The target is a DUF6578 domain-containing protein from Nocardioides, and the sequence shown may be one domain of it. The binder is a nanobody, a single antibody domain that meets its target mainly through three loops, CDR1, CDR2 and CDR3. Every structure and outcome here is computed, not measured: none of these binders has been made or tested, and all effects on binding are predictions.

Target sequence: MDALVWVDAYEVQCCGEPFTVGLNVTWPMSGQLNIAAFMELTGADTAASVSMAVDRHARRAEDTVDHTGTVTRIERYRCRHAQGHVVPGTVEVRPIFEADGWEPEEDGVDFVGYLVTLTDIQRAVEG

The site on the target combines helical residues (A9, Y10, V12, Q13, C14, A37, F38, E40, L41), strand residues (W6, D8, H81, D110, F111, V112) and loop residues (C15, G16, E17, N34, H57, Q83, G84, V86, W102, E105, D107). It therefore offers greasy patches, aromatic rings, and several acidic side chains.

Starting binder, the first template: QVQLQESGGGLVQPGGSLRLSCAASGLTLSTYTTSWYRQAPGKERELVATTFSGSGRTQYADSVKGRFTISRDNAKNTVSLQMNSLKPEDTAVYYCNLTEYFVPRRYKYWGQGTQVTVSS

Predicted structure:
């Protein structure tokens, strides 16, 4: 019933809209995940549970499928990076109720995105 | 081979203006999120302005809002930073930055910087 979906900061900042717990959303999603990178960010158990990521930048339209669902939990991720990789021990995770995608950068700490729990997730009918 | 080159820096009096430019070779800037950062002596590098690929949305540090404008010229493959009403605290080396996303990872590419000095 629940799906764990990554919403990268870039996806909201570039091209998305704010969202909140309780909102019904329709998002383009890809199941083609960079597992090694998610393991660095979230740890192995959480990475294994991430099913999809929002992707508004797929090279081909058929590489994503719109899904609808209701937001029930949002966790904000921040960390430091070195040469594209998460610096161990620097990941901060905070549950939040509203996600607007705009966090100031501070002292090399990156706002990376949100791990979102959706309920009643369904593939959207082509409109 | 990706290369970024900043230009347009210099010495200017308080209240003056400068226009920085970032030119790229080896890639097309319009497909990347492009930012200007600055670093003053003894301080950490800070974000100044960003233009996001796709939507063209922009973001500015609070300290420069209303004074600085980031813009993109796709025909010239350049990104510029118009800096007006310059203050001594704007003195820094200004860097052009590109961000490439491999979600959730991201890679940043940097230019060599251009010096901006605001002094009486």
């Amino acid at each position: 019933m629940d799906a764990l979906v990554w919403v990268d900061a870039y996806e909201v900042q570039c091209c998305g809209e704010p969202f909140t717990v309780g909102l019904n959303v329709t998002w383009p999603m890809s199941g083609q995940l960079n597992i090694a990178a998610f393991m660095e960010l979230t740890g192995a158990d959480t990475a294994a549970s991430v099913s999809m990521a929002v992707d508004r930048h797929a090279r081909r339209a058929e590489d994503t499928v719109d899904h609808t669902g209701t937001v029930t939990r949002i966790e904000r991720y921040r960390c430091r990076h070195a040469q594209g990789h998460v610096v161990p021990g620097t990941v901060e995770v905070r549950p939040i109720f509203e996600a607007d995608g705009w966090e100031p950068e501070e002292d090399g700490v990156d706002f990376v995105g949100y791990l979102v729990t959706l309920t009643d997730i369904q593939r959207a009918v082509e409109g | 081979q990706v290369q970024l080159q900043e230009s347009g820096g210099g010495l200017v009096q308080p209240g003056g203006s400068l226009r920085l430019s970032c030119a790229a070779s080896g890639l097309t800037l319009s497909t990347y999120t492009t930012s200007w950062y600055r670093q003053a002596p003894g301080k950490e590098r800070e974000l100044v302005a960003t233009t996001f690929s796709g939507s063209g949305r922009t973001q500015y540090a609070d300290s420069v809002k209303g004074r600085f404008t980031i813009s993109r010229d796709n025909a010239k493959n350049t990104v510029s930073l118009q800096m007006n009403s310059l203050k001594p605290e704007d003195t820094a080396v200004y860097y052009c930055n590109l961000t490439e996303y491999f979600v959730p990872r991201r890679y940043k590419y940097w230019g060599q910087g251009t010096q901006v000095t605001v002094s009486s």

Residues are numbered sequentially along each chain, not by an antibody scheme. Each variant is compared with the current template, which changes only when a variant is predicted to do better.

Problem: Two neighbors in the binder's CDR3 change together, P104V/R106Y. One replacement trades a rigid residue for a small branched one, the other a charged side chain for an aromatic one. What happens to predicted binding?

Solution: Predicted binding is essentially unchanged by P104V/R106Y, so the template stays. V104 keeps P104's packing on target W6, A37, F38 and L41, and its backbone adds H-bonds to D8 and H81. R106 had a salt bridge with target D8, packing on H81 and V112, and an H-bond to the backbone of F111; Y106 keeps only the H81 packing and gains a backbone-to-backbone H-bond with G84. The new H-bonds may offset the lost charge pairing.

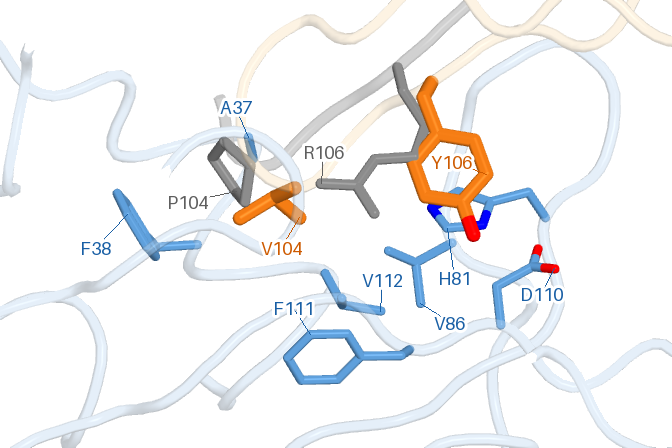
P104V and R106Y in close-up, with the old side chains gray, the new ones orange, and target residues including A37, F38, H81 and V112 blue. In every panel, a dashed line is a polar contact in that particular model; the description keeps to bonds found in a majority of the models.

Problem: The next variant places histidine at two CDR3 positions, Y101H/R106H. Can histidine stand in for both a tyrosine and an arginine?

Solution: Y101H/R106H is disfavored by the calculation, and the template stays. H101 still packs on target Y10, as Y101 did. H106 keeps an H-bond to D8 and packs on D8 and V112, but the salt bridge, the H81 packing and the H-bond to F111's backbone are gone. Histidine is mostly uncharged at neutral pH, so it is probably a weaker partner for D8. That cannot be the whole story, since Y106 also lacks the charge and cost nothing in its own pairing.

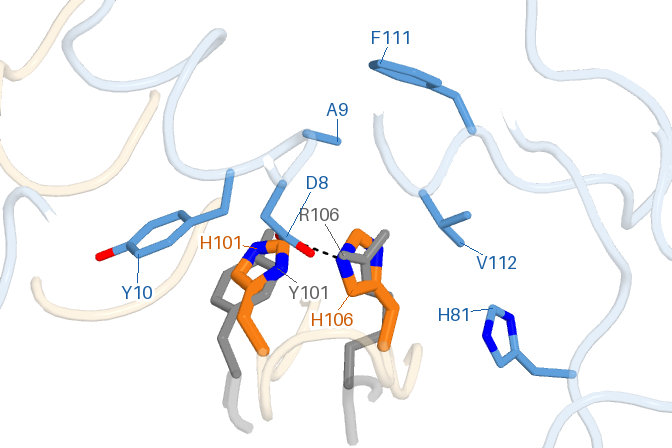
Y101H and R106H in close-up against target residues D8, Y10, H81 and V112.

Problem: Now one replacement falls in CDR2 and one in CDR3: F52L/R105F. An aromatic ring leaves one loop and another arrives in the other. Is the exchange neutral?

Solution: F52L/R105F scores far below the template, which is kept. F52 packs on target Q13 and C14, while R105 packs on A37 and forms a salt bridge with E40. For the variant, the prediction does not settle on a reliable placement, so its new contacts cannot be read. Leucine is smaller than phenylalanine and may cover Q13 and C14 less well, but the two edits are not separated.

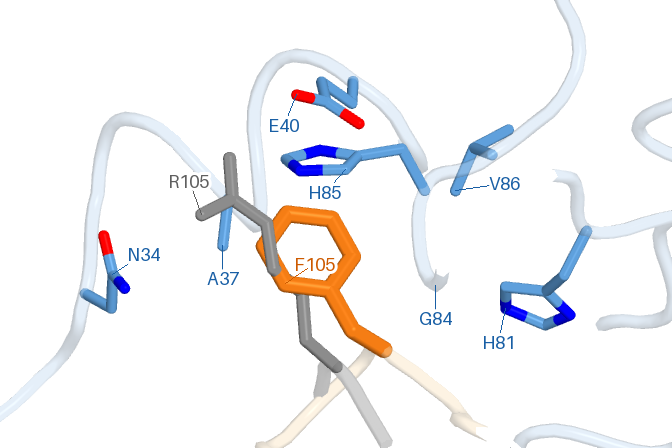
R105F in close-up beside target residues A37, E40, H81 and V86.

Problem: Four replacements come together: T31L in CDR1, G54R and G56D in CDR2, and R105L in CDR3. Together, do they help or hurt?

Solution: T31L/G54R/G56D/R105L is expected to be a stronger binder than the template and becomes the new one. L105 gives up R105's salt bridge with target E40 but packs on A37, E40, H81 and V86. R54 packs on H57, where G54 had only marginal contact with C14. Neither L31 nor D56 touches the target steadily. Leucine plausibly suits the nonpolar A37 and V86, though no single edit can claim the gain.

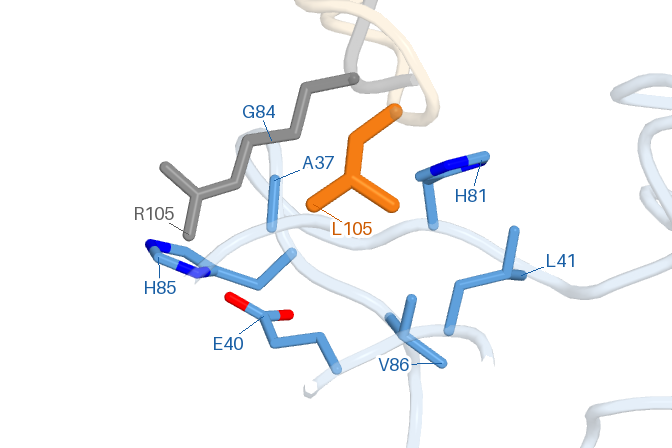
R105L in close-up with target residues A37, E40, H81 and V86.

Problem: R54G/V103T returns one CDR2 position to its original glycine and makes a CDR3 valine more polar at nearly the same size. How does the variant compare with the template?

Solution: Predicted affinity decreases sharply with R54G/V103T, and the template stays. R54 packs on target H57 and V103 on D8; the variant has no trustworthy predicted pose in which to look for replacements. Glycine has no side chain to cover H57, which may contribute. The separate effect of V103T remains unknown.

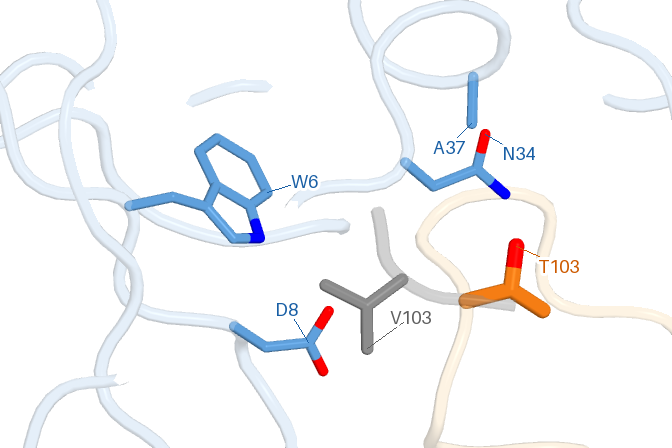
V103T in close-up near target residues W6, D8, N34 and A37.

Problem: Two adjacent CDR3 side chains change in L105I/R106A. The first keeps its size and greasiness but changes shape; the second is cut back to a methyl group. What should follow?

Solution: L105I/R106A is strongly disfavored by the calculation, so the template is retained. L105 packs on target A37, E40, H81 and V86. R106 has a salt bridge with D8, packs on H81 and V112, and H-bonds to the backbone of V112, while its own backbone H-bonds to H81. The variant's pose is too uncertain to interpret. Alanine can supply neither the charge nor the reach of arginine, a likely part of the loss, but L105I may contribute too.

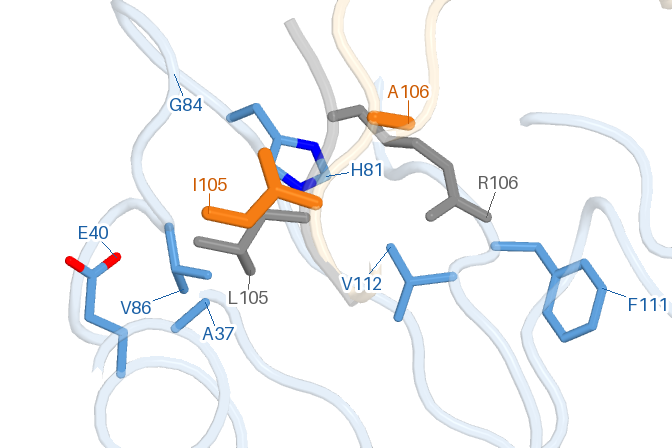
L105I and R106A in close-up among target residues A37, H81, F111 and V112.

Problem: A broader variant, S55R/Y101F/P104G/Y107I, changes one CDR2 and three CDR3 positions. Does the interface absorb all four?

Solution: S55R/Y101F/P104G/Y107I scores far below the template, which does not change. S55 H-bonds to the backbone of target C14 and packs on it, Y101 packs on Y10, P104 covers W6, A37, F38 and L41, and Y107 packs on Q83 and G84. No dependable arrangement emerges for the variant. Glycine removes the side chain that covers the W6 patch, which may hurt, but four simultaneous edits prevent any firm assignment.

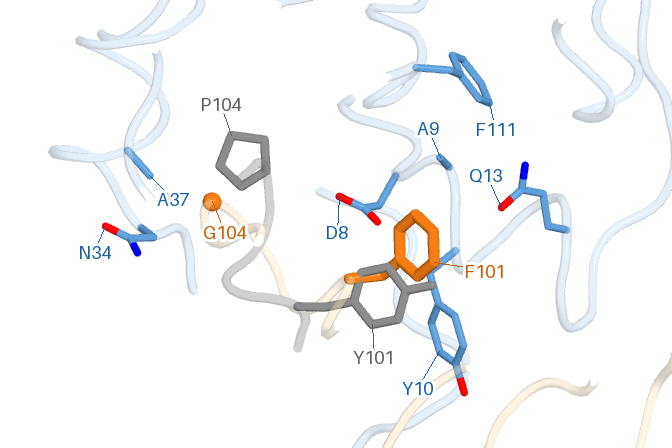
Y101F and P104G in close-up with target residues D8, Y10, A37 and F111.

Problem: In Y101T/V103F, one CDR3 position loses an aromatic ring and another, two residues along, gains one. Does moving the bulk pay?

Solution: Y101T/V103F is expected to be a weaker binder, and the template stays. F103 reaches further than V103, packing on target E11 and A53 as well as D8. T101, however, makes only slight contact with D8 and Y10, where Y101 packed on Y10, and L105 loses its packing on E40 and V86. The small threonine is a poor substitute for a ring beside Y10, and the extra contacts of F103 seem not to compensate.

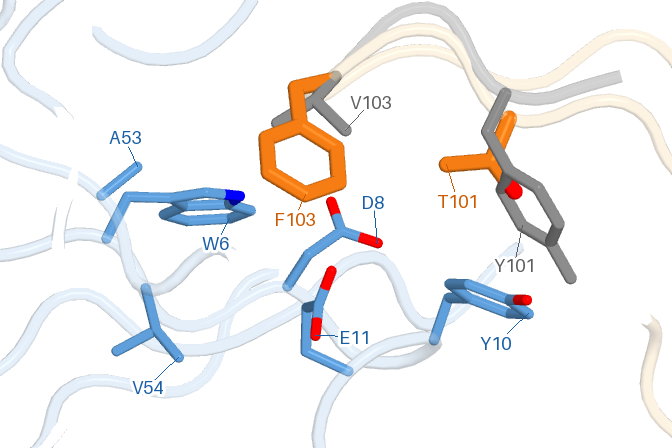
Y101T and V103F in close-up near target residues D8, Y10, E11 and A53.

Problem: R57W/Y101E replaces a CDR2 arginine with a large aromatic residue and a CDR3 tyrosine with an acid. How does predicted affinity respond?

Solution: Predicted affinity falls steeply with R57W/Y101E, leaving the template in place. R57 H-bonds to the backbone of target V12, Q13, C14 and G16, packs on C14 and C15, and forms a salt bridge with E17; Y101 packs on Y10. The variant's binding mode is left unresolved. Tryptophan has no positive charge to offer E17, a probable cost, although Y101E could also be responsible.

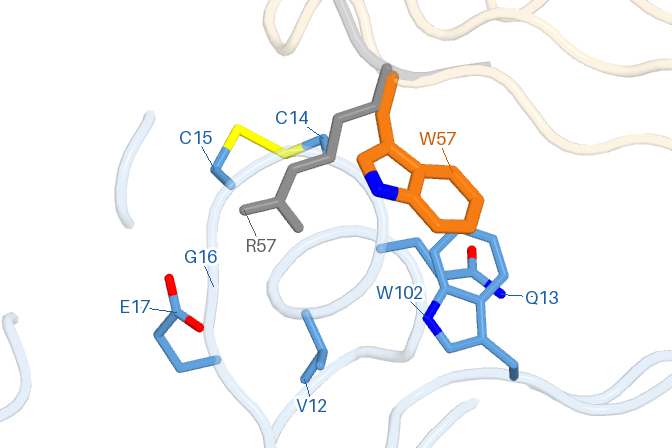
R57W in close-up, laid onto the template's pose, with target residues C14, C15, G16 and E17.

Problem: The same arginine changes again in R57V/Q59F, this time to a small nonpolar residue, while a nearby CDR2 glutamine becomes aromatic. Is this combination easier to accept?

Solution: It is not: R57V/Q59F is heavily disfavored by the calculation, and the template remains. Valine cannot reproduce R57's salt bridge with target E17 or its side-chain H-bonds to the backbone of V12, Q13, C14 and G16, which may well matter. Q59 packs on W102, but with no firm pose for the variant, whether F59 would do so is unclear.

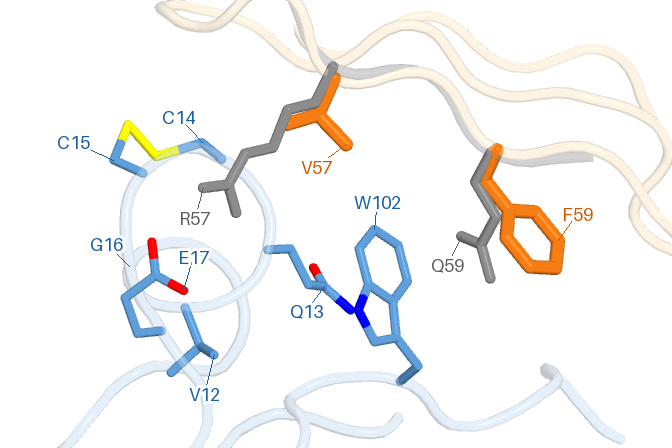
R57V and Q59F in close-up, laid onto the template's pose, with target residues C14, G16, E17 and W102.

Problem: T33S/T34I alters two neighboring CDR1 residues. T33 just grazes target Y10, and T34 has no steady contact. Can such edits matter?

Solution: Predicted binding is improved by T33S/T34I, which becomes the template. Neither new side chain holds a steady contact with the target, so the differences lie elsewhere. L31 now packs on target Y10 and H57, and R54's backbone H-bonds to Y10. The binder's E44 no longer sits close to the like-charged D107, although L105 loses packing on E40 and V86. The gain may be indirect, but the contacts do not show how the two edits cause it.

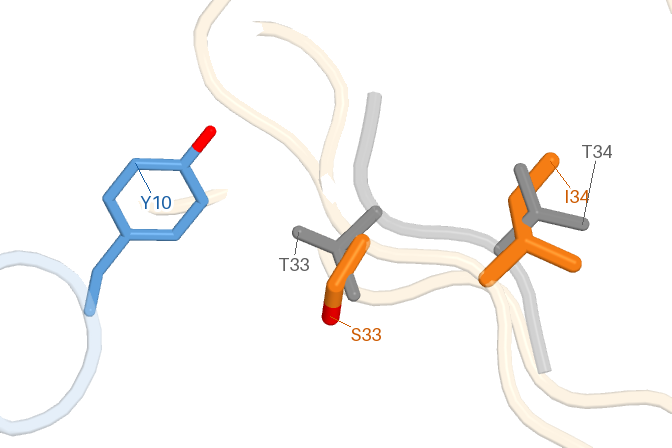
T33S and T34I in close-up near target residue Y10.

Problem: L31I/L105G makes a subtle change of shape in CDR1 and removes a whole side chain in CDR3. What is the combined effect?

Solution: L31I/L105G scores far below the template, so nothing is carried forward. L31 packs on target Y10 and H57, and L105 on A37. The variant yields no pose worth interpreting. Glycine leaves A37 without its greasy partner, a plausible reason for some of the loss, while the share due to L31I is unknown.

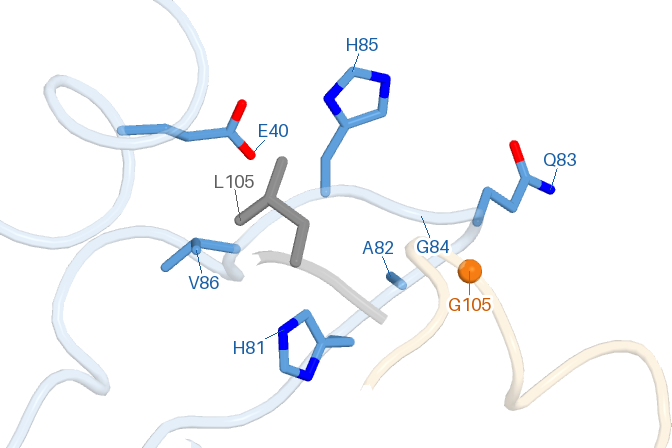
L105G in close-up, laid onto the template's pose, with target residues E40, H81, G84 and V86.

Problem: F52H/Y101M exchanges a CDR2 phenylalanine for a more polar ring and a CDR3 tyrosine for a flexible, nonpolar chain. Do the substitutes serve?

Solution: F52H/Y101M is expected to be a much weaker binder, and the template holds. F52 packs on target Y10, Q13 and C14, and Y101 also packs on Y10. How the variant would sit is not predicted with confidence. Histidine is smaller and more polar than phenylalanine, so it may fill this place less well; Y101M is not tested apart from it.

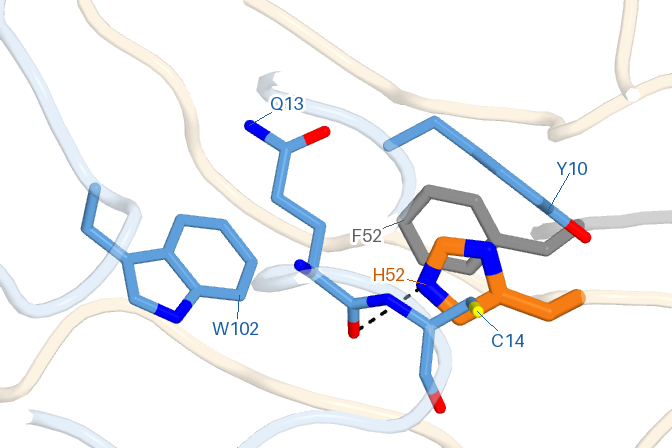
F52H in close-up with target residues Y10, Q13, C14 and W102.

Problem: In S53K/P104I, a small polar CDR2 residue becomes long and charged, and a CDR3 proline becomes a larger nonpolar residue. Which way does the prediction go?

Solution: Predicted binding is greatly reduced by S53K/P104I, and the template stays. I104 keeps the packing on target W6, A37, F38 and L41, adds V112, and gains backbone H-bonds to D8 and H81. K53 packs on Y10 but loses both of S53's H-bonds to it. L31 also loses Y10 and H57, R54's backbone loses Y10, and E44 is again near D107. The bulky, charged lysine may disturb the area around Y10, though the pair is not separated.

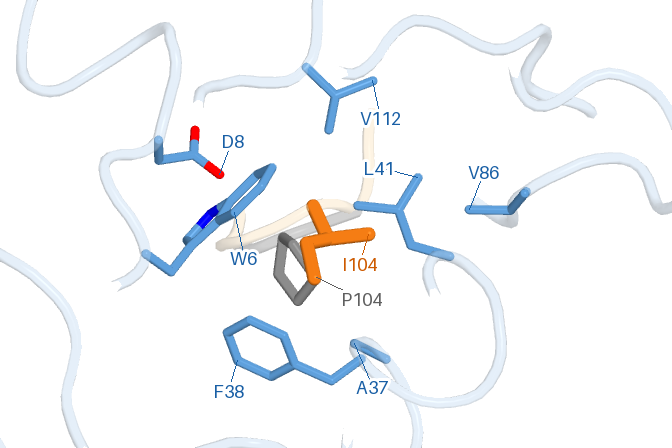
P104I in close-up against target residues W6, A37, F38 and V112.

Problem: L29S/Y107F makes a CDR1 residue polar and strips the hydroxyl from a CDR3 tyrosine. L29 has no steady target contact. Does either change register?

Solution: L29S/Y107F is favored by the calculation and becomes the template. F107 packs on target Q83 and G84 just as Y107 did, and S29 still touches nothing steadily. R54 now packs on Y10, while L47 loses E105 and R106's backbone loses its H-bond to H81. Y107's hydroxyl had no H-bond to the target here, so losing it may cost little; the contacts do not clearly explain the improvement.

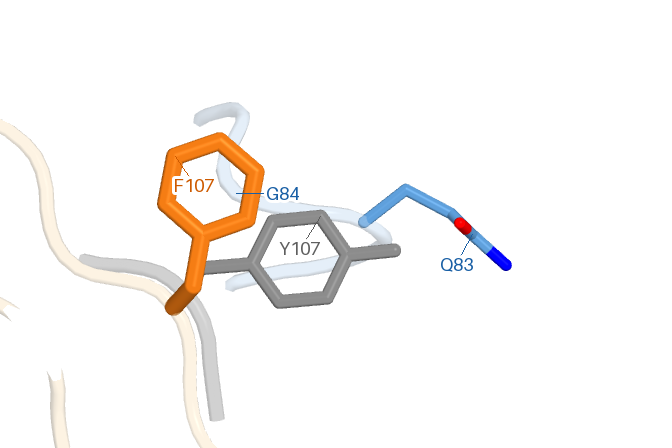
Y107F in close-up beside target residues Q83 and G84.

Problem: Y32W/S53M enlarges an aromatic residue in CDR1 and replaces the CDR2 serine with a longer nonpolar chain. Does added bulk near target Y10 help?

Solution: Y32W/S53M scores below the template, which is kept. W32 only brushes Y10, as Y32 did. M53 has slight contact with Y10 and loses both the backbone and side-chain H-bonds of S53, while R54 loses its own backbone H-bond to Y10 and its packing there. Methionine's nonpolar side chain cannot replace the serine's H-bond, a likely part of the loss.

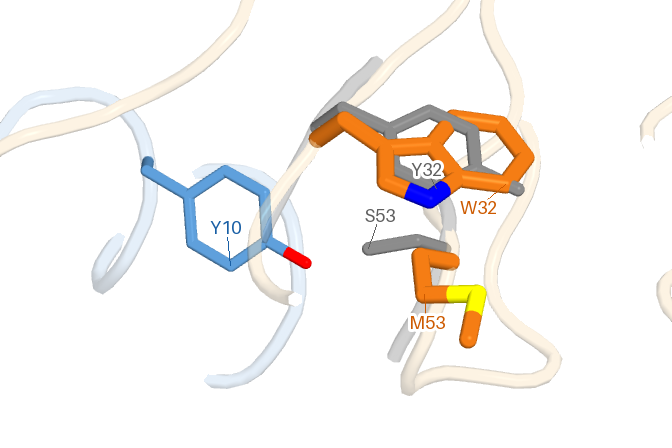
Y32W and S53M in close-up around target residue Y10.

The best design overall is the template that emerged from L29S/Y107F. It differs from the starting binder by L29S/T31L/T33S/T34I/G54R/G56D/R105L/Y107F and is predicted to bind far better.

Final binder: QVQLQESGGGLVQPGGSLRLSCAASGLTSSLYSISWYRQAPGKERELVATTFSRSDRTQYADSVKGRFTISRDNAKNTVSLQMNSLKPEDTAVYYCNLTEYFVPLRFKYWGQGTQVTVSS

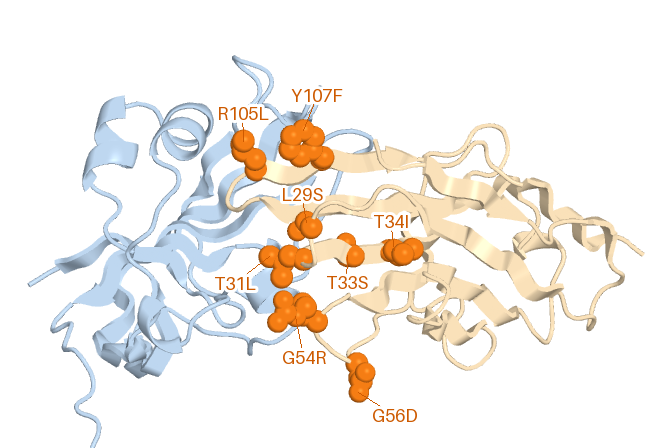
The whole final complex, with the target pale blue, the binder pale orange, and the side chains that differ from the start shown as orange spheres.

What does this target want from a binder? Around target Y10, Q13 and C14, the predictions favor a large nonpolar ring at F52, a small H-bonding serine at S53, and an aromatic residue at Y101. Leucine or histidine at 52, lysine or methionine at 53, and all five replacements at 101 appear only in losing variants, always alongside other edits. R54 and L31 add cover over Y10 and H57.

At R57, the predictions favor a positive side chain that pairs with E17 and H-bonds to the nearby backbone; both uncharged replacements coincide with large losses. R106 similarly suits acidic D8, though tyrosine is tolerated in one pairing, so the charge is not strictly required.

On the greasy patch of W6, A37, F38 and L41, position 104 wants a compact nonpolar residue: proline serves, and valine does about as well in its pairing. L105 suits the area around A37, while phenylalanine, isoleucine and glycine there all belong to losing combinations. Position 107 favors a flat ring over Q83 and G84, with phenylalanine part of an improved variant.

The predictions advise against removing side chains that cover the target, crowding Y10 with bulk that costs H-bonds, and placing acids near D107, as the lingering E44 does in some poses. Since nearly every lesson comes from combined edits, single replacements would be the clearest next test.